Biochemist: A protein surface that mixes aromatic rings with charged groups poses a chemical problem: a binder has to cover the rings without stranding the charges away from water. Our target is a DUF3791 domain-containing protein from Bacteroidales, and the binder is an antibody Fv.

Target: MKEEDKLLEFIIFCVESTAARLRRCGSDVYRKMKETGALEHYVKPYYDTLHTQGETYIVDSLLEYIFYRDARWLPDGYQPHHLTKEGGEKC

Starting binder: VH: QVQLQQSGPRLVRPSQTLSLTCAISGDSVDSNAEIWSWIRQSPSRGLEWLGRTIYIVKWLNDYAVSVKSRITVNPDTSRNQFTLQLNSVTPEDTALYYCAREALEGYYLYLAYWGQGTLVTVSS VL: QSALTQPASVSGSPGQSITISCTGTSSDILYSDGVTWYQQHPDKAPKVLLYYVSKRPSGVSSRFSGSKSGNTASLTISGLQAEDQADYHCSSSGLSGAPVFGGGTKLTVL

Structure prediction before any mutation:
């Protein structure tokens, strides 16, 4: 499979997984990912590392990325990880 | 505002590992969604992006294909810095090395803050 | 060589306008709006002049403008001044998201 095809499949996975989590249309999620730069400046550049992660992390990290660009688009009650910055490293 | 201060050896022998450090002030290395990058510059290659790291819930890396097999970018939150390691260097790795922070303005990303540069010579 | 092609040097007189070209592939220029221009004075780190083809960060003079047509992006400096003498670099994130650079252009102000 070409590298471009693998990236496209991953983008679709990100959109569908996030849409399922938020109970929103995939088209709305895709549009928001483009608007916030999540697609161009997060999913694409970090594909090599990101695509090896679990679905929960991928979706959580996408929601966190979008939060810093357009918090009002996220569901009421969303809590970003930065609210309680933890000291120390974790395994 | 944000300031980047570089340190590290200026002479490295072939086959050894080049290690450079970029200390950050005016911001935290683990500021969420901030992107920390290494770039180098030589007369023969011009400016060349090497790699970057971002913190979103955990650390992610993105490396240039040309150096992907030899490069590591490591954040260090306790010292508020990030490092470049480039293994198995050759004289072609002789360059002026910069660390930088990318800025995102709306949808647009660019290298907004640069360190002072460290000239590294790879020679016997 | 460099992923993007720039002229090695250009020159102009004070008050004139000059244009520096940056040519790449369709994926780097035509289909990407991630084109950035940097100015670099001797012994200094590069400084952003323009991003997203033509946008200026706060504090950058309106004498600097940018455009693109086909596979070529252009930086235009109007009202050329002595302090504009520097190296100029173009960059693109392309479709891959990884930034690539031109070889640089040395501007001499006569």
């Amino acid at each position: 499979m070409k590298e471009e095809d693998k990236l496209l499949e991953f983008i679709i996975f990100c959109v569908e997984s996030t849409a399922a989590r938020l109970r929103r249309c995939g088209s709305d999620v895709y549009r928001k990912m483009k608007e916030t730069g999540a697609l161009e400046h997060y999913v694409k550049p970090y594909y090599d590392t990101l695509h090896t992660q679990g679905e929960t992390y991928i979706v959580d990290s996408l929601l966190e990325y979008i939060f810093y660009r357009d918090a009002r688009w996220l569901p009421d009650g969303y809590q970003p990880h930065h609210l309680t910055k933890e000291g120390g490293e974790k395994c | 505002q944000v300031q980047l201060q570089q340190s590290g050896p200026r002479l490295v022998r072939p086959s050894q590992t080049l290690s450079l450090t970029c200390a950050i002030s005016g911001d935290s290395v683990d500021s969420n969604a901030e992107i920390w990058s290494w770039i180098r510059q030589s007369p023969s290659r011009g400016l060349e992006w090497l790699g970057r790291t971002i913190y979103i819930v955990k650390w992610l890396n993105d490396y240039a294909v040309s150096v992907k097999s030899r490069i590591t970018v490591n954040p260090d939150t306790s010292r508020n810095q990030f490092t470049l390691q480039l293994n198995s260097v050759t004289p072609e790795d002789t360059a002026l090395y910069y660390c930088a922070r990318e800025a995102l303005e709306g949808y647009y990303l660019y290298l907004a803050y640069w360190g002072q540069g460290t000239l590294v010579t790879v020679s016997s | 060589q460099s992923a993007l092609t720039q002229p090695a040097s250009v020159s102009g007189s004070p008050g004139q306008s000059i244009t520096i070209s940056c040519t790449g592939t369709s994926s780097d220029i035509l289909y990407s709006d991630g084109v950035t221009w940097y100015q670099q004075h001797p012994d200094k780190a590069p400084k952003v002049l323009l991003y997203y083809v033509s946008k200026r960060p706060s504090g950058v003079s309106s004498r600097f403008s940018g455009s693109k047509s086909g596979n070529t992006a252009s930086l235009t400096i109007s009202g050329l001044q002595a302090e504009d003498q520097a190296d100029y670099h173009c960059s693109s994130s392309g479709l891959s998201g990884a930034p690539v650079f031109g070889g640089g252009t040395k501007l001499t102000v006569l």

Structural biologist: Every verdict on binding here, like every structure, is computed rather than measured. Numbering runs sequentially along each chain. Binder residues are marked heavy or light, and the reference is the best design so far.

Biochemist: The first candidate is heavy N32S/L60F. The start has no reliable pose, so its contacts are unknown. True or false: the two bind about equally?

Structural biologist: False; the candidate is predicted to bind worse. Its pose is uncertain too, and neither edit can be blamed alone.

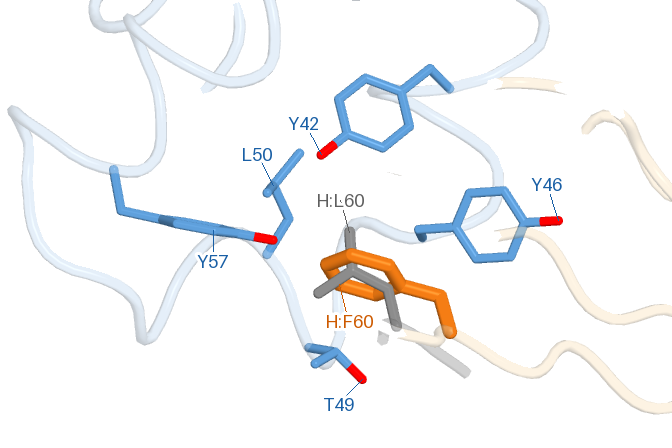
Heavy L60F, with the old side chain gray, the new one orange, and target Y42, Y46, T49, L50 and Y57 blue. Each close-up shows one of several predicted models, with close polar atoms joined by dashes; only those that persist from model to model count as bonds in the text.

Biochemist: Would heavy K58R/Y107F hurt binding?

Structural biologist: Yes, it's predicted to hurt. One edit keeps a positive charge and the other removes a hydroxyl, but there are no dependable contacts to explain the loss.

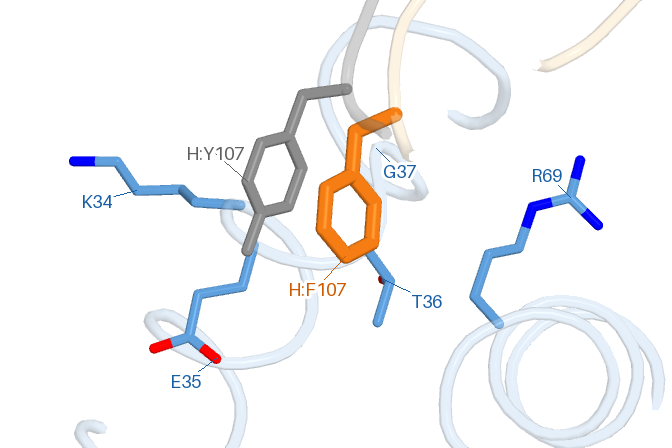
Heavy Y107F with target K34, E35, T36, G37 and R69.

Biochemist: Is heavy R52W an upgrade?

Structural biologist: No, it's a predicted downgrade. A bulky ring replaces a flexible cation, in surroundings that remain unresolved.

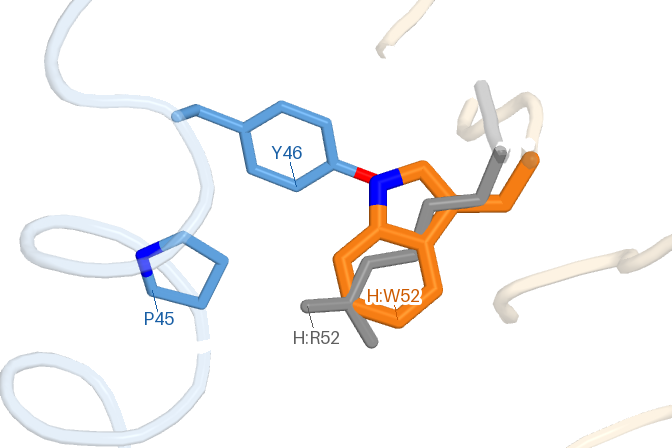
Heavy R52W with target P45 and Y46.

Biochemist: Does heavy K58S bind more tightly than the reference?

Structural biologist: No, computed binding is essentially unchanged, and the pose is still unsettled. The lysine's charge seems dispensable in this background, but the start remains the reference.

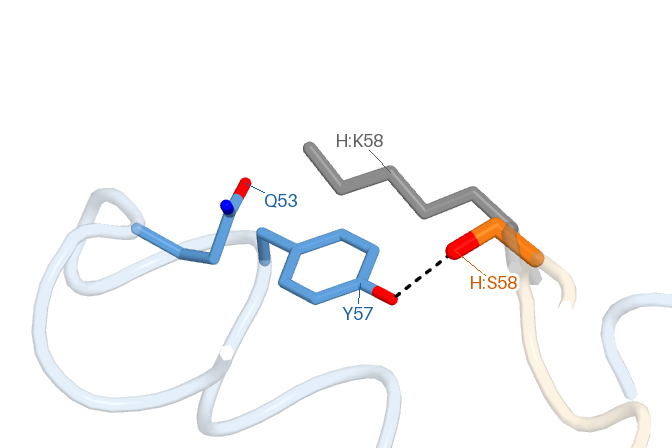
Heavy K58S with target Q53 and Y57.

Biochemist: Does heavy I54L lose affinity?

Structural biologist: Yes, predicted affinity drops. Only the branching changes, so shape may matter here, though no trustworthy structure shows how.

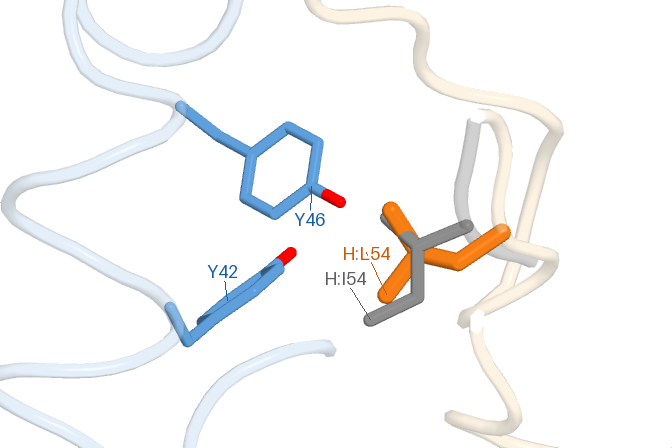
Heavy I54L with target Y42 and Y46.

Biochemist: Suppose I claim that heavy I54R/light L95H binds about as well as the reference.

Structural biologist: False; modelled binding is worse. Both edits swap hydrocarbon for polar groups, but the pose is uncertain and their effects can't be separated.

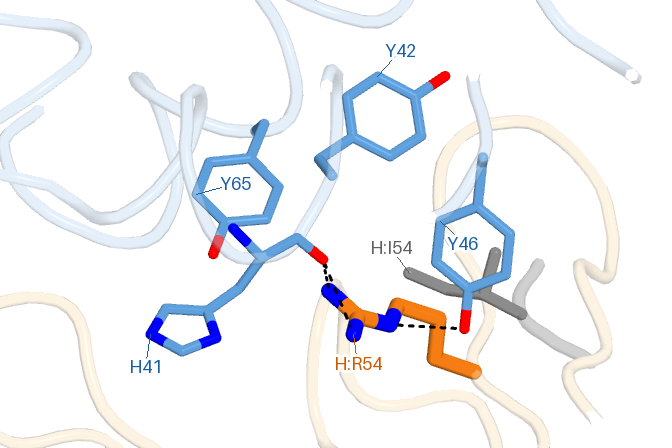
Heavy I54R with target H41, Y42, Y46 and Y65.

Biochemist: Would heavy K58F weaken the hold on the target?

Structural biologist: Yes, it's expected to, again without a clear pose. Since serine is tolerated, the ring's bulk or hydrophobicity is a likelier cause than the missing charge.

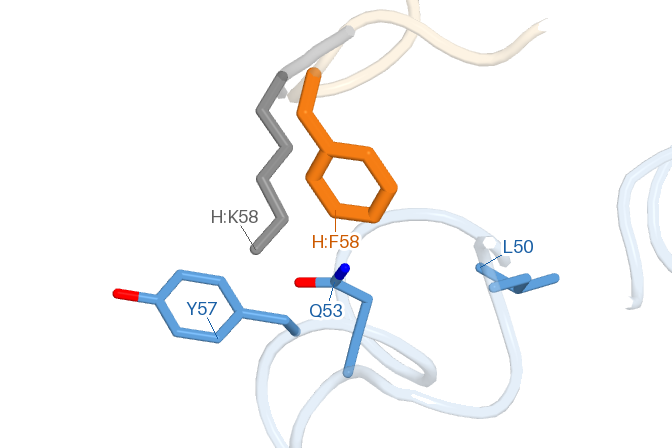
Heavy K58F with target L50, Q53 and Y57.

Biochemist: Heavy V57, in CDR-H2, has no assignable contacts either. Is heavy V57I an upgrade?

Structural biologist: Yes, a large predicted upgrade, and it becomes the reference. A defined pose appears, with the isoleucine against target Y57, D60 and H81. The extra carbon plausibly fills space that valine can't reach, helping to seat the loop.

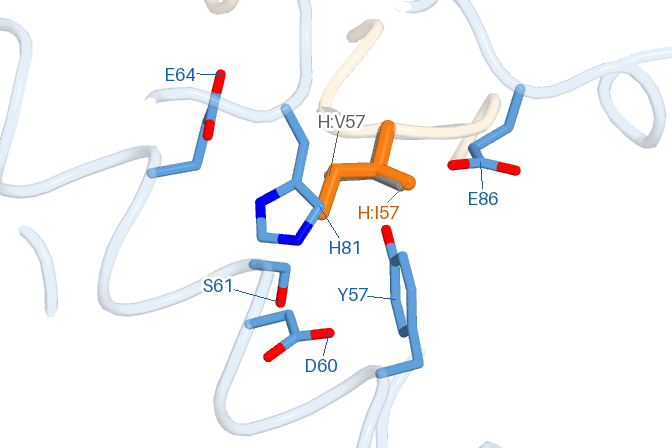
Heavy V57I with target Y57, D60, S61, E64 and H81.

Biochemist: In CDR-H3, heavy L109 rests against target H41. Does heavy L109P bind more tightly?

Structural biologist: Yes, predicted binding is tighter, so we keep it. Proline still meets target H41. Heavy Y107 trades its backbone hydrogen bond with target H41 for a bond to the backbone of target K34, while heavy A33 and L60 reach target Y68 and L50, respectively. Proline may restrain the loop in a useful shape.

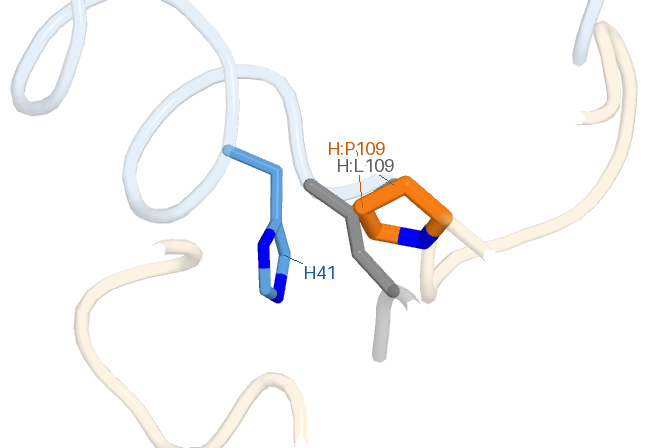
Heavy L109P with target H41.

Biochemist: Heavy I54 now lies against target Y46. Does heavy I54M lose affinity?

Structural biologist: Yes, computed affinity falls. Methionine touches target Y42 as well as Y46, and heavy I57 adds target S61 and E64. However, heavy Y107 loses its bond to target K34, and heavy Y108 stops packing against target H41. Those losses, or methionine's flexibility, may outweigh the gains.

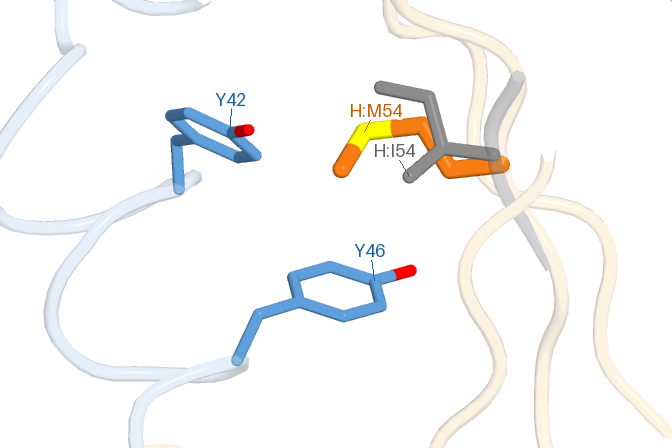
Heavy I54M with target Y42 and Y46.

Biochemist: Heavy Y108 leans on target H41, and light G97 grazes target E40 and H41. True or false: heavy Y108F/light G97N roughly matches the reference?

Structural biologist: False; it's predicted to bind far worse. Phenylalanine retains target H41 and asparagine meets target P45, but heavy Y107 loses its bond to target K34. Either removing the hydroxyl or replacing a compact glycine could be responsible.

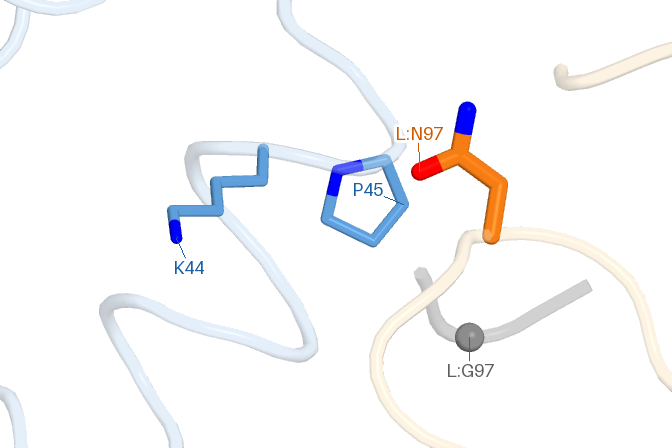
Light G97N with target K44 and P45, the old binder laid onto the new pose.

Biochemist: Heavy I35, in CDR-H1, only brushes target Y46. Would heavy I35S hurt?

Structural biologist: No, it's actually predicted to help, and it joins the reference. Serine hydrogen-bonds to target Y46, suggesting that a small polar partner suits this tyrosine. The backbones of heavy N32 and A33 also gain bonds to target R69, and heavy A33 shifts from target Y68 to Y65. In exchange, heavy N32 loses its bond to target E64, and heavy L60 leaves target L50.

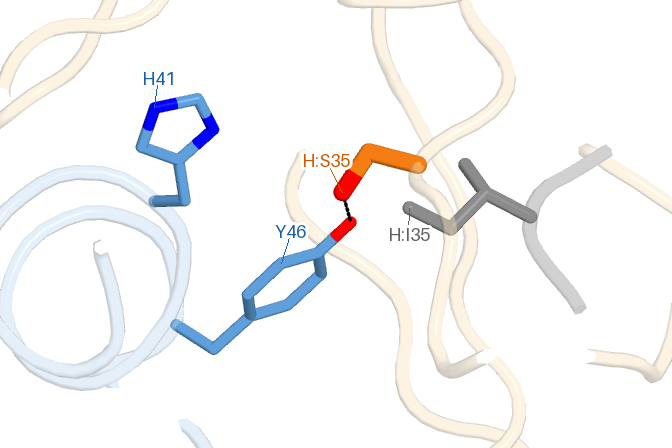
Heavy I35S with target H41 and Y46.

Biochemist: Heavy R52 lies across target P45 and Y46, while light G97 just reaches that proline. Is heavy R52F/light G97R an upgrade?

Structural biologist: No, it's a steep predicted downgrade, and the pose becomes unreliable. Every candidate so far that replaces either residue fares worse, so both may matter, but this pair can't apportion the damage.

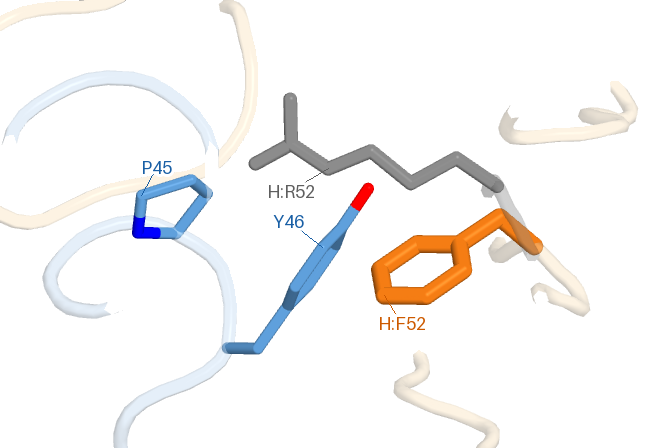
Heavy R52F with target P45 and Y46.

Biochemist: In the current reference, heavy I54 contacts target Y42, Y46 and Y65. Does heavy I54V bind more tightly?

Structural biologist: No, modelled binding is weaker. Valine keeps only target Y46. Since leucine and methionine also fall short, these tyrosines seem to favor isoleucine's particular combination of length and branching.

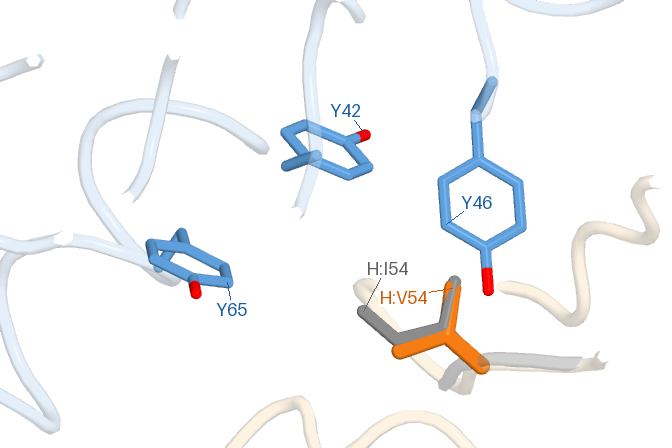
Heavy I54V with target Y42, Y46 and Y65.

Biochemist: The backbone of heavy G106 hydrogen-bonds to target H41. Does heavy G106N cost affinity?

Structural biologist: Yes, a loss is predicted. Asparagine finds no lasting target contact, although heavy N32 picks up target Y68. Glycine may allow a bend in CDR-H3 that a side chain disturbs.

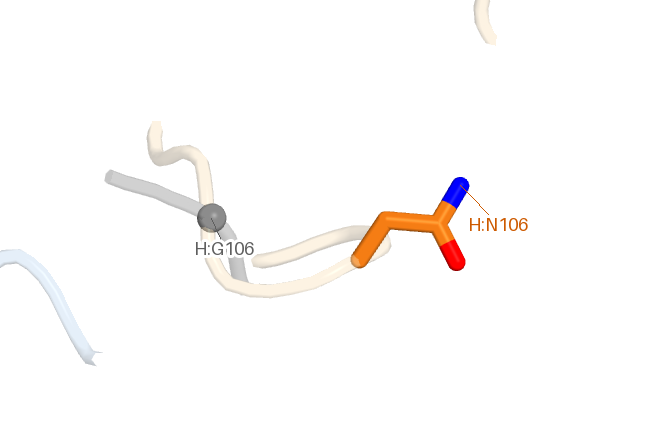
Heavy G106N, the old binder laid onto the new pose, with no target residue close enough to draw.

Biochemist: Heavy E102, in CDR-H3, hydrogen-bonds to target H41, and light A98, in CDR-L3, has no consistent target partner. My claim is that heavy E102Y/light A98K binds about like the reference.

Structural biologist: False; it's predicted to bind better, and both edits carry forward. The tyrosine packs against target H41, and the lysine forms a salt bridge with target D48. Heavy S35 also meets target H41, heavy N32 reaches target Y68, and heavy R52 bonds to the backbone of target P45. Heavy G106 and Y108 give up backbone bonds to target H41, and heavy L60 leaves target Y46. Ring packing and charge pairing could both contribute, but neither edit is tested alone.

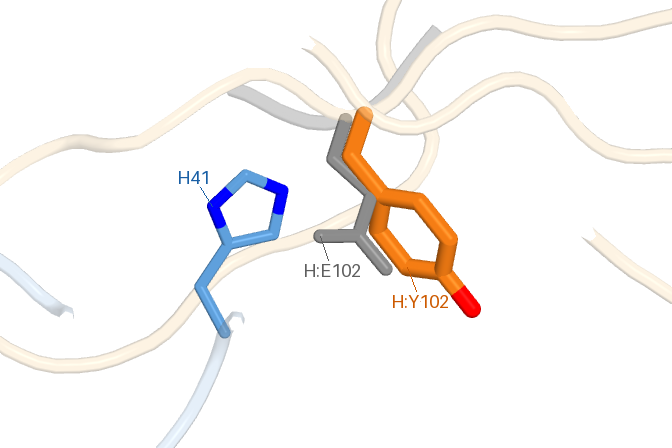
Heavy E102Y with target H41.

Biochemist: Light L95 skims target E4, L7 and K44. Would light L95N hurt?

Structural biologist: No real effect is predicted, so the reference stands. Asparagine makes the same glancing contacts, probably too marginal to matter.

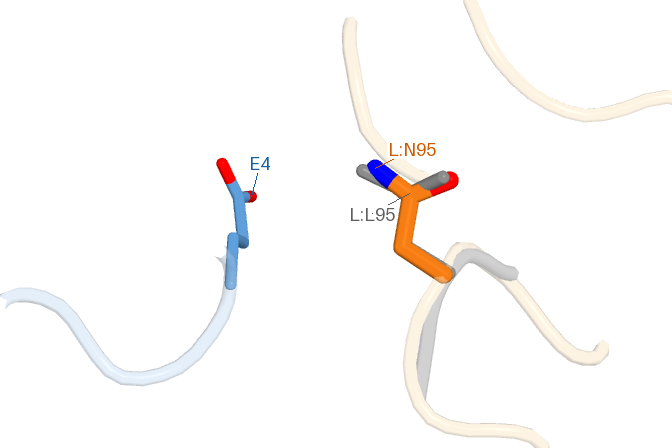
Light L95N with target E4.

Biochemist: Which design comes out best overall?

Structural biologist: The one carrying heavy I35S/V57I/E102Y/L109P and light A98K. It's predicted to bind far better than the start, with a confidently modelled interface.

Its sequence: VH: QVQLQQSGPRLVRPSQTLSLTCAISGDSVDSNAESWSWIRQSPSRGLEWLGRTIYIIKWLNDYAVSVKSRITVNPDTSRNQFTLQLNSVTPEDTALYYCARYALEGYYPYLAYWGQGTLVTVSS VL: QSALTQPASVSGSPGQSITISCTGTSSDILYSDGVTWYQQHPDKAPKVLLYYVSKRPSGVSSRFSGSKSGNTASLTISGLQAEDQADYHCSSSGLSGKPVFGGGTKLTVL

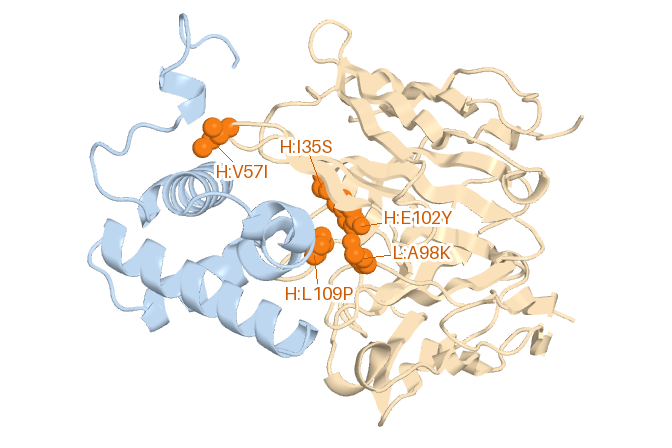
The whole final complex, with the target pale blue, the binder pale orange, and side chains that differ from the start as orange spheres.

Biochemist: So what does this target want from a binder?

Structural biologist: The predictions favor closely fitted aliphatic side chains from CDR-H2 against its tyrosines. Heavy I57, the edit with the largest gain, covers target Y57, D60, S61 and H81. Heavy I54 fits target Y42 and Y46, with heavy I56 and L60 extending the patch.

Around that, they favor a small hydrogen-bonding residue at heavy 35 for target Y46, and arginine at heavy 52 over target P45 and Y46, while the CDR-H1 backbone engages target R69. Target H41 is covered by proline at heavy 109 and tyrosine at heavy 102, the latter favored jointly with a lysine at light 98 facing target D48.

They argue against aromatic rings at heavy 52 or 58, reshaping heavy I54, and replacing heavy G106. Light G97 also looks best left alone, though it only changes alongside other edits.